The starting design was a 93-residue minibinder that lay with its first and third helices against the target, a UBP-type domain-containing protein from Actinomycetes. Every structure and binding outcome described here was computed, and none was measured.

Target sequence: MRDHSDHAGQAFTLRSMNGCPHAAELPTPEPSPRWETCPDCLESGQHPVQLRLCLSCGNVGCCDSSAGRHATKHAGDTGHQVMRSFQPGESWRWCYSCQSLV

Starting binder sequence: SPDEEFIKELKKSQMSMLDFFSSLVDYYARYGGKENIKESQKEVEEMVEDLKDFLKSRVSSEEAKEFIDELFDNIREIIRKKFRRLRRKYGED

Folding the sequences together gives this model.
Amino acid sequence: MRDHSDHAGQAFTLRSMNGCPHAAELPTPEPSPRWETCPDCLESGQHPVQLRLCLSCGNVGCCDSSAGRHATKHAGDTGHQVMRSFQPGESWRWCYSCQSLV
Amino acid sequence: SPDEEFIKELKKSQMSMLDFFSSLVDYYARYGGKENIKESQKEVEEMVEDLKDFLKSRVSSEEAKEFIDELFDNIREIIRKKFRRLRRKYGED
Repeated sequence: MRDHSDHAGQAFTLRSMNGCPHAAELPTPEPSPRWETCPDCLESGQHPVQLRLCLSCGNVGCCDSSAGRHATKHAGDTGHQVMRSFQPGESWRWCYSCQSLV
Repeated sequence: SPDEEFIKELKKSQMSMLDFFSSLVDYYARYGGKENIKESQKEVEEMVEDLKDFLKSRVSSEEAKEFIDELFDNIREIIRKKFRRLRRKYGED
């Protein structure tokens, strides 16, 4: 009852189809990346392990395996909740407040 | 309940787990070489499955086990796509 999903329908899929409100409010088309890499990492001499793109404003920040965790810091500083992978060929998106792929 | 608390903490760790495995893919691609991409994929996917099985062993309800299965299906799919792109990139070199 509390879990209405089956394995084929998956709880994550159902919740994504019902819409994260933050993903529903994203600009279309997605913003152009403001940077080719994480500028905060360059400024601090850190190496980004992977890159993330803020889908609200185009900011580029490093992932949570990176020392600076700048994409997560950006989300906290701005309230922008949805990012995607900025690794070549990747399109998965994450919502920080929903704590799920969206 | 203990399962609900466990799942709540697991949700918080979800992106960190994905970042870890995705970074491990990059590590194997850099240091394992082009010829070892298939072997590297098997190793990363086995680590993903082992973590899933371990986490499932820490919960008792079928609902919590199913949630863990679904979470790891998402991680596995992202990892598979990442390896597929690496194989295409190196196969085109």

On the binder's first helix, Gln14, Met15 and Leu18 covered a hydrophobic patch formed by the target's Met83, Trp92 and Trp94. Beside them, Asp19 formed a salt bridge with target Arg52, and Ser22 and Ser23 hydrogen-bonded to target Gln50. The third helix ran from target Phe12, past Leu101 and Trp92, to the target loop spanning Pro88 to Glu90. Each step edited the parent, meaning the best design up to that point.

The first step changed aspartate 19 to lysine, serine 22 to histidine and leucine 71 to asparagine. Asp19 had paired with target Arg52 and rested on Cys63, Ser22 had bonded to target Gln50, and Leu71 had no steady target contact. Together the edits were predicted to be strongly affinity-reducing. No reliable pose emerged. A lysine facing arginine plausibly turned attraction into repulsion, though either companion edit could have contributed.

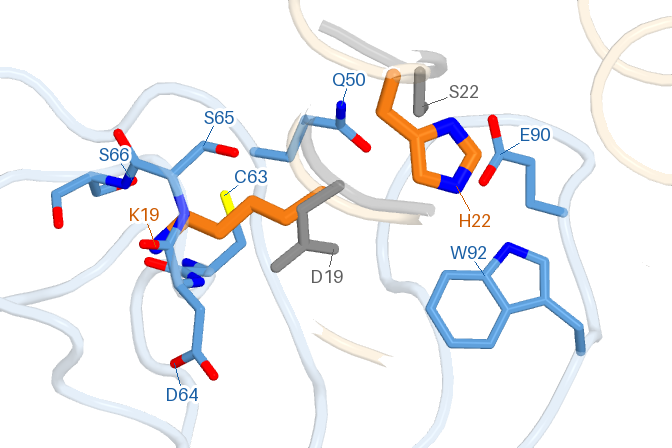
Aspartate 19 to lysine and serine 22 to histidine, overlaid on the parent's pose near target Gln50, Cys63 and Asp64, with old side chains gray, new ones orange and target residues blue. The close-ups each come from a single predicted structure, whose polar contacts are dashed; the text follows the consensus of the predictions, so the two can differ.

Next came aspartate 19 to asparagine, aspartate 69 to tyrosine and isoleucine 78 to tryptophan. Asp19 had held target Arg52, Ile78 had lain against target Trp92, and Asp69 had no lasting partner. Relative to the parent, predicted affinity was sharply lowered. The binder could not be placed with confidence. Asparagine lacks the charge for a salt bridge, and tryptophan may have been too bulky.

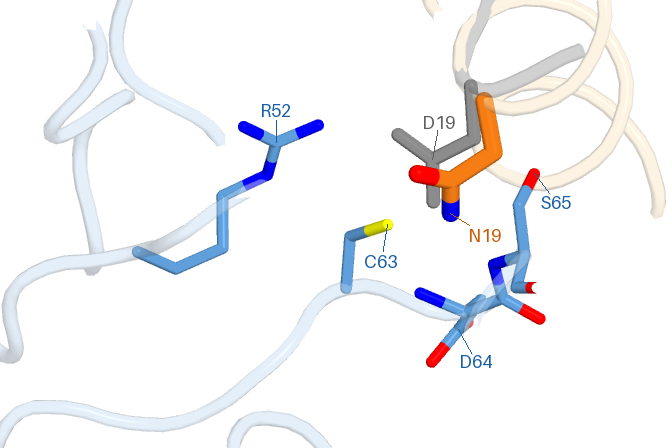
Aspartate 19 to asparagine, overlaid on the parent's pose near target Arg52, Cys63 and Asp64.

The third step made isoleucine 78 to tyrosine, lysine 82 to serine and arginine 85 to methionine. The old residues had met target Trp92, Glu90 and the Pro88–Gly89 pair, respectively. In silico, affinity declined steeply from the parent's. The pose was again uncertain. Losing the Lys82 salt bridge while enlarging residue 78 may have unseated this end of the helix.

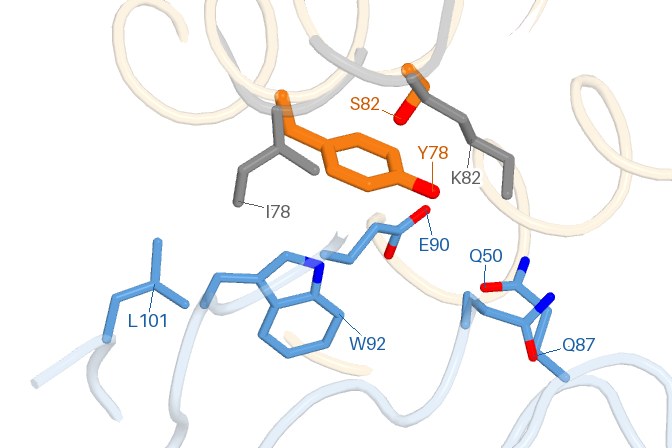
Isoleucine 78 to tyrosine and lysine 82 to serine, overlaid on the parent's pose near target Glu90, Trp92 and Leu101.

Phenylalanine 20 to tyrosine and glutamate 63 to aspartate then accompanied isoleucine 78 to tryptophan. Only Ile78 had a steady partner, target Trp92. Engineered into the parent, the edits were predicted to loosen binding greatly. No dependable pose was found. Every variant with an aromatic residue at 78 had fared badly, suggesting limited room there, although that edit was never made alone.

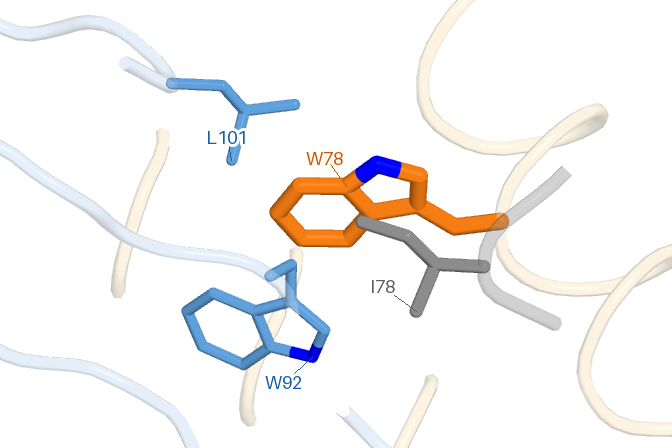
Isoleucine 78 to tryptophan, with target Trp92 and Leu101.

The fifth step introduced glutamate 70 to lysine, leucine 71 to isoleucine and aspartate 73 to glycine, at positions with no regular target contact. Modelled recognition of the target was poorer than in the parent. The pose shifted, and Lys70 bonded to the backbone of target Gln99. Despite some other new contacts, binder Phe67 left target Phe12 and binder Asp26 approached the like-charged target Glu90. That repulsion, or a glycine weakening the helix, could have outweighed the gains.

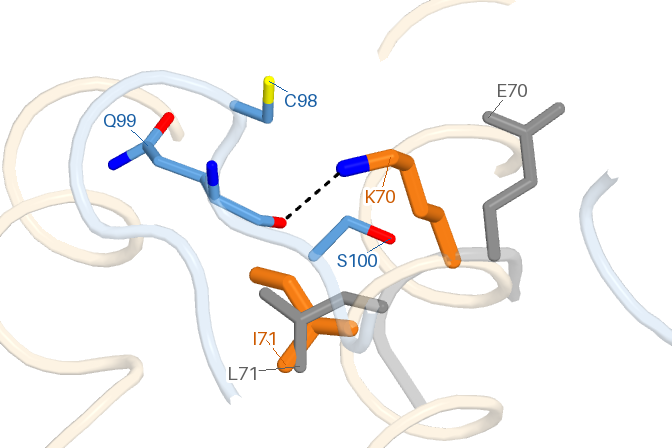
Glutamate 70 to lysine and leucine 71 to isoleucine, with the parent overlaid on the new pose near target Cys98, Gln99 and Ser100.

The next edits were lysine 11 to arginine, methionine 15 to lysine and phenylalanine 20 to methionine. Lys11 had grazed target Trp94, Met15 had covered target Met83 and Trp94, and Phe20 had no steady partner. In the modelled complex, the combination was affinity-enhancing. Lys15 kept the Trp94 contact and added a salt bridge to target Asp64, while Arg11 touched the target only lightly and Met20 made no steady contact. Binder Asp26 replaced Ser23 in bonding to target Gln50. Lysine's hydrocarbon stem and charged tip seemed suited to an aromatic surface bordered by an acid, though its share of the gain was not isolated. This variant became the parent.

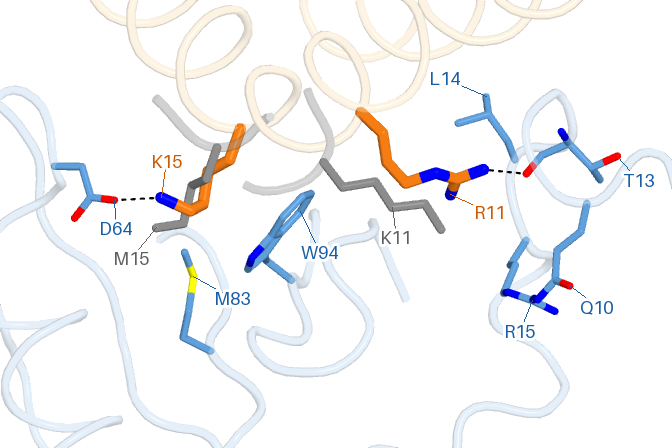
Methionine 15 to lysine and lysine 11 to arginine, with target Arg15, Asp64, Met83 and Trp94.

The seventh step combined aspartate 26 to phenylalanine, alanine 64 to isoleucine and arginine 85 to glutamine. These residues had bonded to target Gln50, sat against target Phe12 and covered target Pro88 and Gly89, respectively. Predicted affinity fell far below the parent's. There was no trustworthy pose to inspect, but a lost hydrogen bond and crowding at Phe12 were both plausible causes.

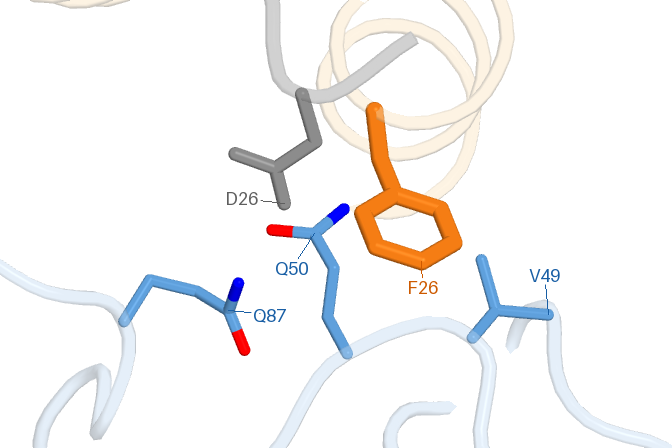
Aspartate 26 to phenylalanine, with target Val49, Gln50 and Gln87.

Arginine 85 to tyrosine was then tried alone, where the arginine had lain over target Pro88 and Gly89. Computed affinity improved over the parent. Tyr85 covered the same pair, and binder Arg11 gained a hydrogen bond to the backbone of target Ala11. A flat ring probably fitted the proline and exposed glycine backbone better than a flexible, charged chain had. The edit was carried forward.

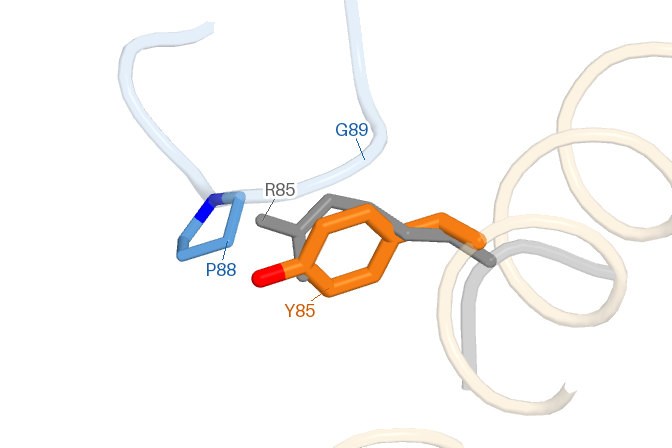
Arginine 85 to tyrosine, with target Pro88 and Gly89.

The ninth step made arginine 11 to threonine, leucine 71 to valine and tyrosine 85 to glutamate. Arg11 had bonded to the backbone of target Ala11 and Thr13, Leu71 had brushed target Leu14, and Tyr85 had covered target Pro88 and Gly89. These edits were predicted to loosen binding markedly. Thr11 touched only target Gln99, Glu85 kept only Gly89, and Val71 still brushed Leu14. Binder Ala64 also left target Phe12. Weakening both ends of the interface at once probably accounted for the drop.

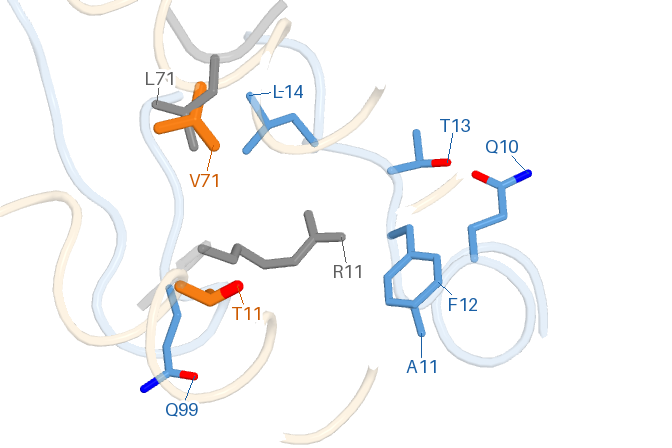
Arginine 11 to threonine and leucine 71 to valine, with target Ala11, Thr13, Leu14 and Gln99.

Leucine 18 to isoleucine, asparagine 74 to glutamine and lysine 81 to glutamate followed. Leu18 had rested on target Trp92 and Leu101, Asn74 had just reached target Leu14 and Leu101, and Lys81 had skimmed target Gly89 and Ser91. Predicted recognition improved over the parent. Ile18 kept its partners, the longer Gln74 settled against both leucines, and binder Ile78 gained target Leu101. Glu81 lay along target Gly89 and Glu90 and bonded to both the backbone and side chain of Ser91. A carboxylate can accept such bonds where lysine cannot, so positions 74 and 81 seemed the likeliest contributors. All three edits entered the parent.

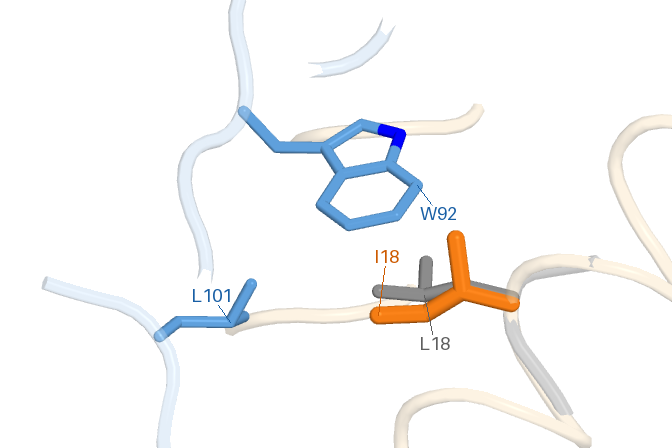
Leucine 18 to isoleucine, with target Trp92 and Leu101.

The eleventh step changed phenylalanine 72 to isoleucine, arginine 84 to serine and glutamate 92 to leucine, none of which had steadily touched the target. The set was predicted to be affinity-neutral. The replacements also stayed clear, which probably explained the result, although binder Glu4 picked up target Ala8. The parent was retained.

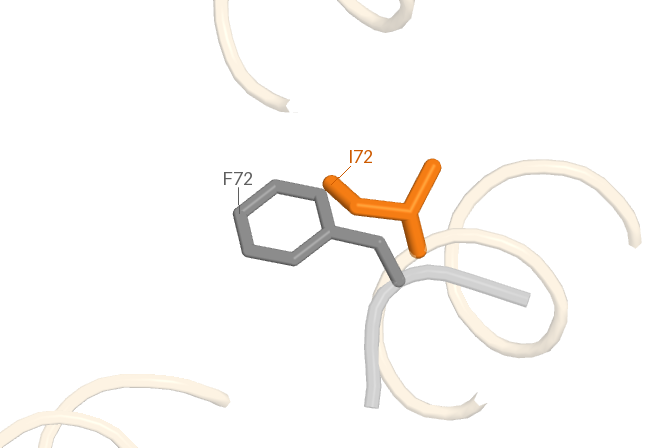
Phenylalanine 72 to isoleucine, with no target residue near enough to draw.

Tyrosine 85 to leucine replaced the ring lying on target Pro88 and Gly89. Predicted affinity was neither appreciably raised nor lowered. Leu85 touched only Gly89. Elsewhere, binder Ser22 lost its hydrogen bonds while Arg11 and Lys15 gained others, perhaps balancing out. The ring was apparently not essential, but Tyr85 stayed.

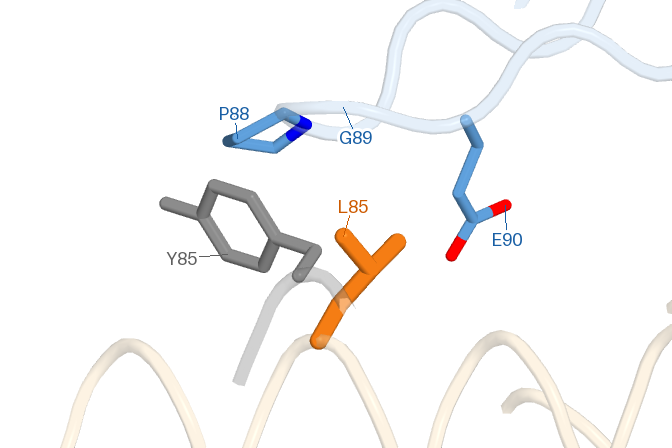
Tyrosine 85 to leucine, with target Pro88, Gly89 and Glu90.

Isoleucine 18 to valine shortened a side chain that had touched target Trp92 and Leu101. In silico, affinity was on par with the parent. Val18 kept only Trp92, suggesting that this was the more important contact. Ile18 remained.

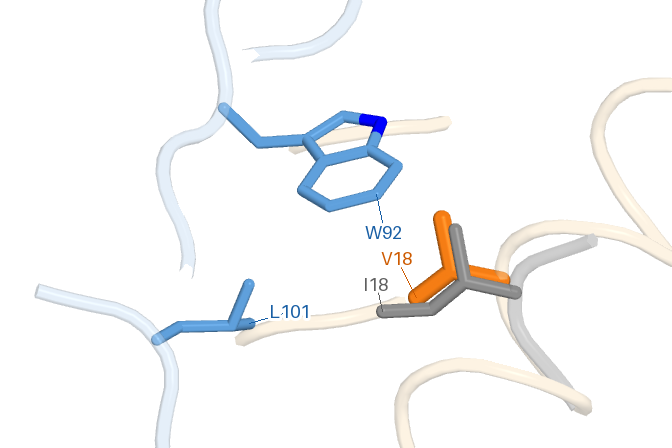
Isoleucine 18 to valine, with target Trp92 and Leu101.

The fourteenth step made glutamate 4 to glutamine, lysine 12 to methionine and lysine 82 to glutamate. Glu4 had touched target Ala11 and Phe12, Lys12 had met target Gln99, and Lys82 had formed a salt bridge with target Glu90. The edits were predicted to loosen binding severely. Gln4 kept Phe12 and Met12 kept Gln99, but Glu82 now faced Glu90 with the same charge. Nearby, binder Ser22 lost its bonds to target Gln50 and Glu90, and binder Glu81 lost its bond to the target's Ser91 side chain. Repulsion was the likeliest cause, apparently outweighing extra packing by binder Lys15 and Asp19.

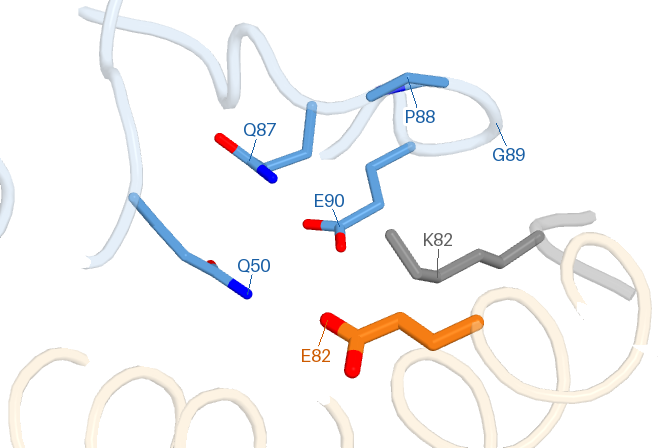
Lysine 82 to glutamate, with target Gln50, Gly89 and Glu90.

Arginine 87 to leucine altered a residue with no steady target partner. Modelled recognition was about equal to the parent's. Leu87 likewise made no lasting contact, so the position appeared to matter little, and the edit was not kept.

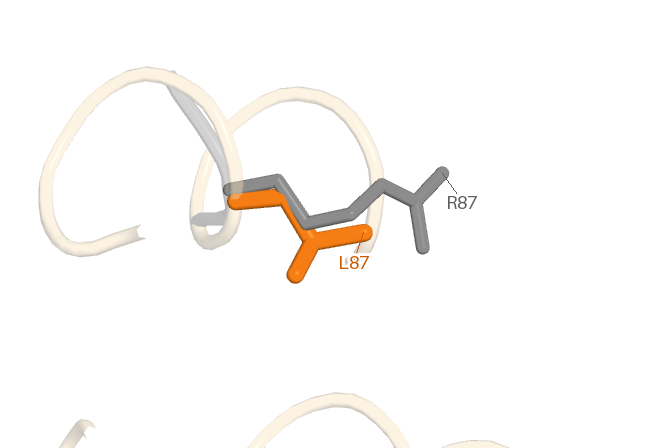
Arginine 87 to leucine, with no target residue close enough to show.

The sixteenth step brought aspartate 26 to tyrosine, glutamine 74 to glutamate and glutamate 81 to alanine. Asp26 had bonded to target Gln50, Gln74 had lain on target Leu14 and Leu101, and Glu81 had bonded to target Ser91. In the computed complex, the combination was affinity-reducing. Glu74 kept both leucines and added a salt bridge to target Arg15, and binder Lys15 gained contacts. However, Tyr26 merely leaned on Gln50, Ala81 lost touch with the target, and binder Ser22 lost its bonds. The missing hydrogen bonds probably cost more than the new contacts returned.

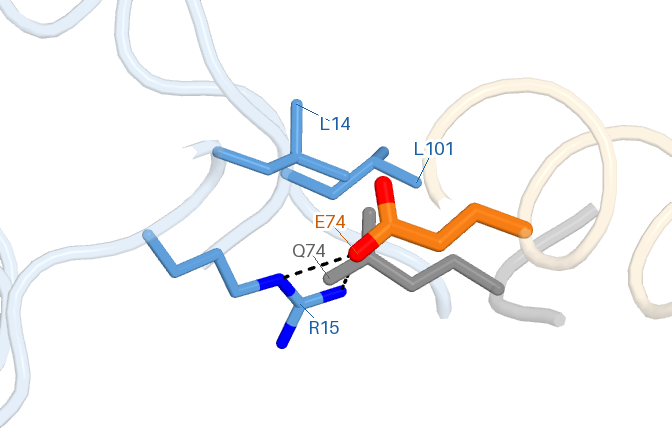
Glutamine 74 to glutamate, with target Leu14, Arg15 and Leu101.

Next were lysine 15 to proline, phenylalanine 67 to isoleucine and glutamate 70 to isoleucine. Lys15 had engaged target Asp64 and Trp94, Phe67 had covered target Phe12, Thr13 and Leu14, and Glu70 had grazed Leu14. Expected affinity was essentially unchanged from the parent's. The pose shifted, Pro15 sat against target Trp92 and Trp94, binder Asp19 gained packing, and neither isoleucine made steady contact. The contacts did not readily explain this tolerance, especially as proline tends to disrupt helices. The parent stood.

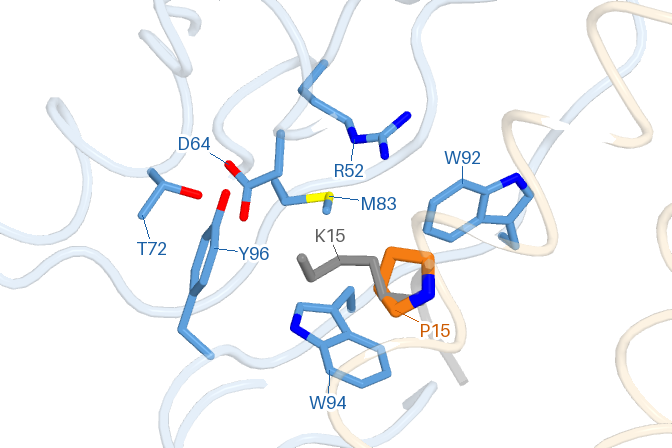
Lysine 15 to proline, with target Asp64, Met83, Trp92 and Trp94.

Isoleucine 7 to valine trimmed a residue resting on target Phe12. Computed affinity was level with the parent's. Val7 still reached Phe12, so the extra carbon seemed dispensable, and the parent was unchanged.

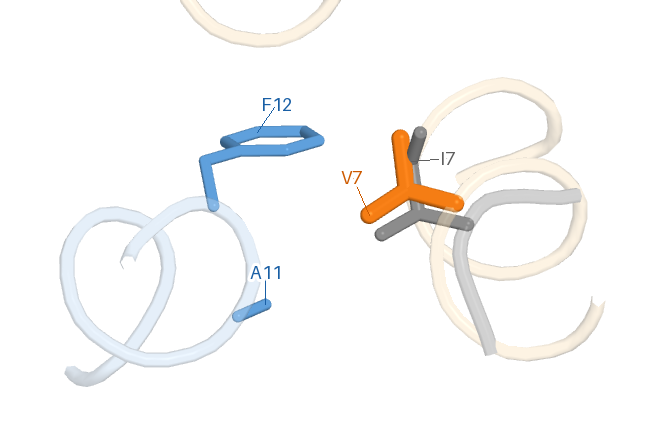
Isoleucine 7 to valine, with target Ala11 and Phe12.

The best design overall came from the tenth step and carried Arg11, Lys15, Ile18, Met20, Gln74, Glu81 and Tyr85. It had a confidently modelled interface and was predicted to bind far better than the starting design.

Final binder sequence: SPDEEFIKELRKSQKSMIDMFSSLVDYYARYGGKENIKESQKEVEEMVEDLKDFLKSRVSSEEAKEFIDELFDQIREIIREKFRYLRRKYGED

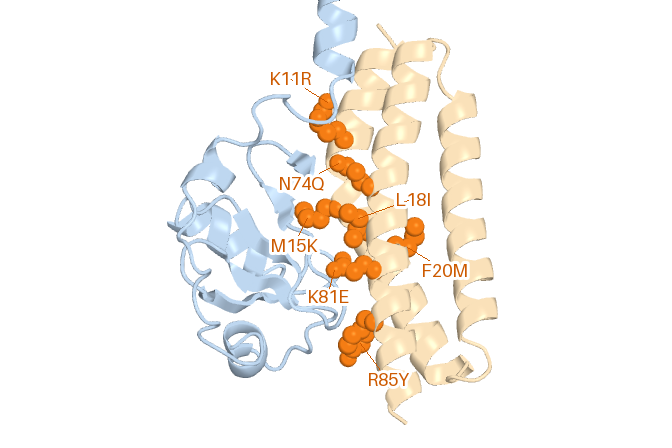
The final complex, with the target pale blue, the binder pale orange and side chains that differ from the start shown as orange spheres.

For this target, the predictions favored a hydrophobic center with well-matched polar edges. At the center, they favored compact aliphatic residues at binder positions 18 and 78 against target Trp92 and Leu101, with Gln14 on target Trp94 and Gln74 long enough to reach target Leu14 and Leu101. Around it, they favored an acid at 19 for target Arg52, a base at 82 for target Glu90, hydrogen-bonding residues at 22 and 26 for target Gln50, and glutamate at 81 for target Ser91. At the ends, they favored arginine at 11 for the target backbone, and tyrosine or leucine at 85 over the Pro88–Gly89 loop. Binder Lys15 at target Asp64 and binder Phe67 at target Phe12 made useful-looking contacts but were replaceable in a shifted pose.

The predictions argued against removing or reversing the charges at 19 and 82, placing aromatic residues at 26 or 78, and stripping hydrogen bonds from 11 or 81. Each of those warnings rested on combined edits, so only the preference for tyrosine over arginine at 85 was a gain traced to a single change.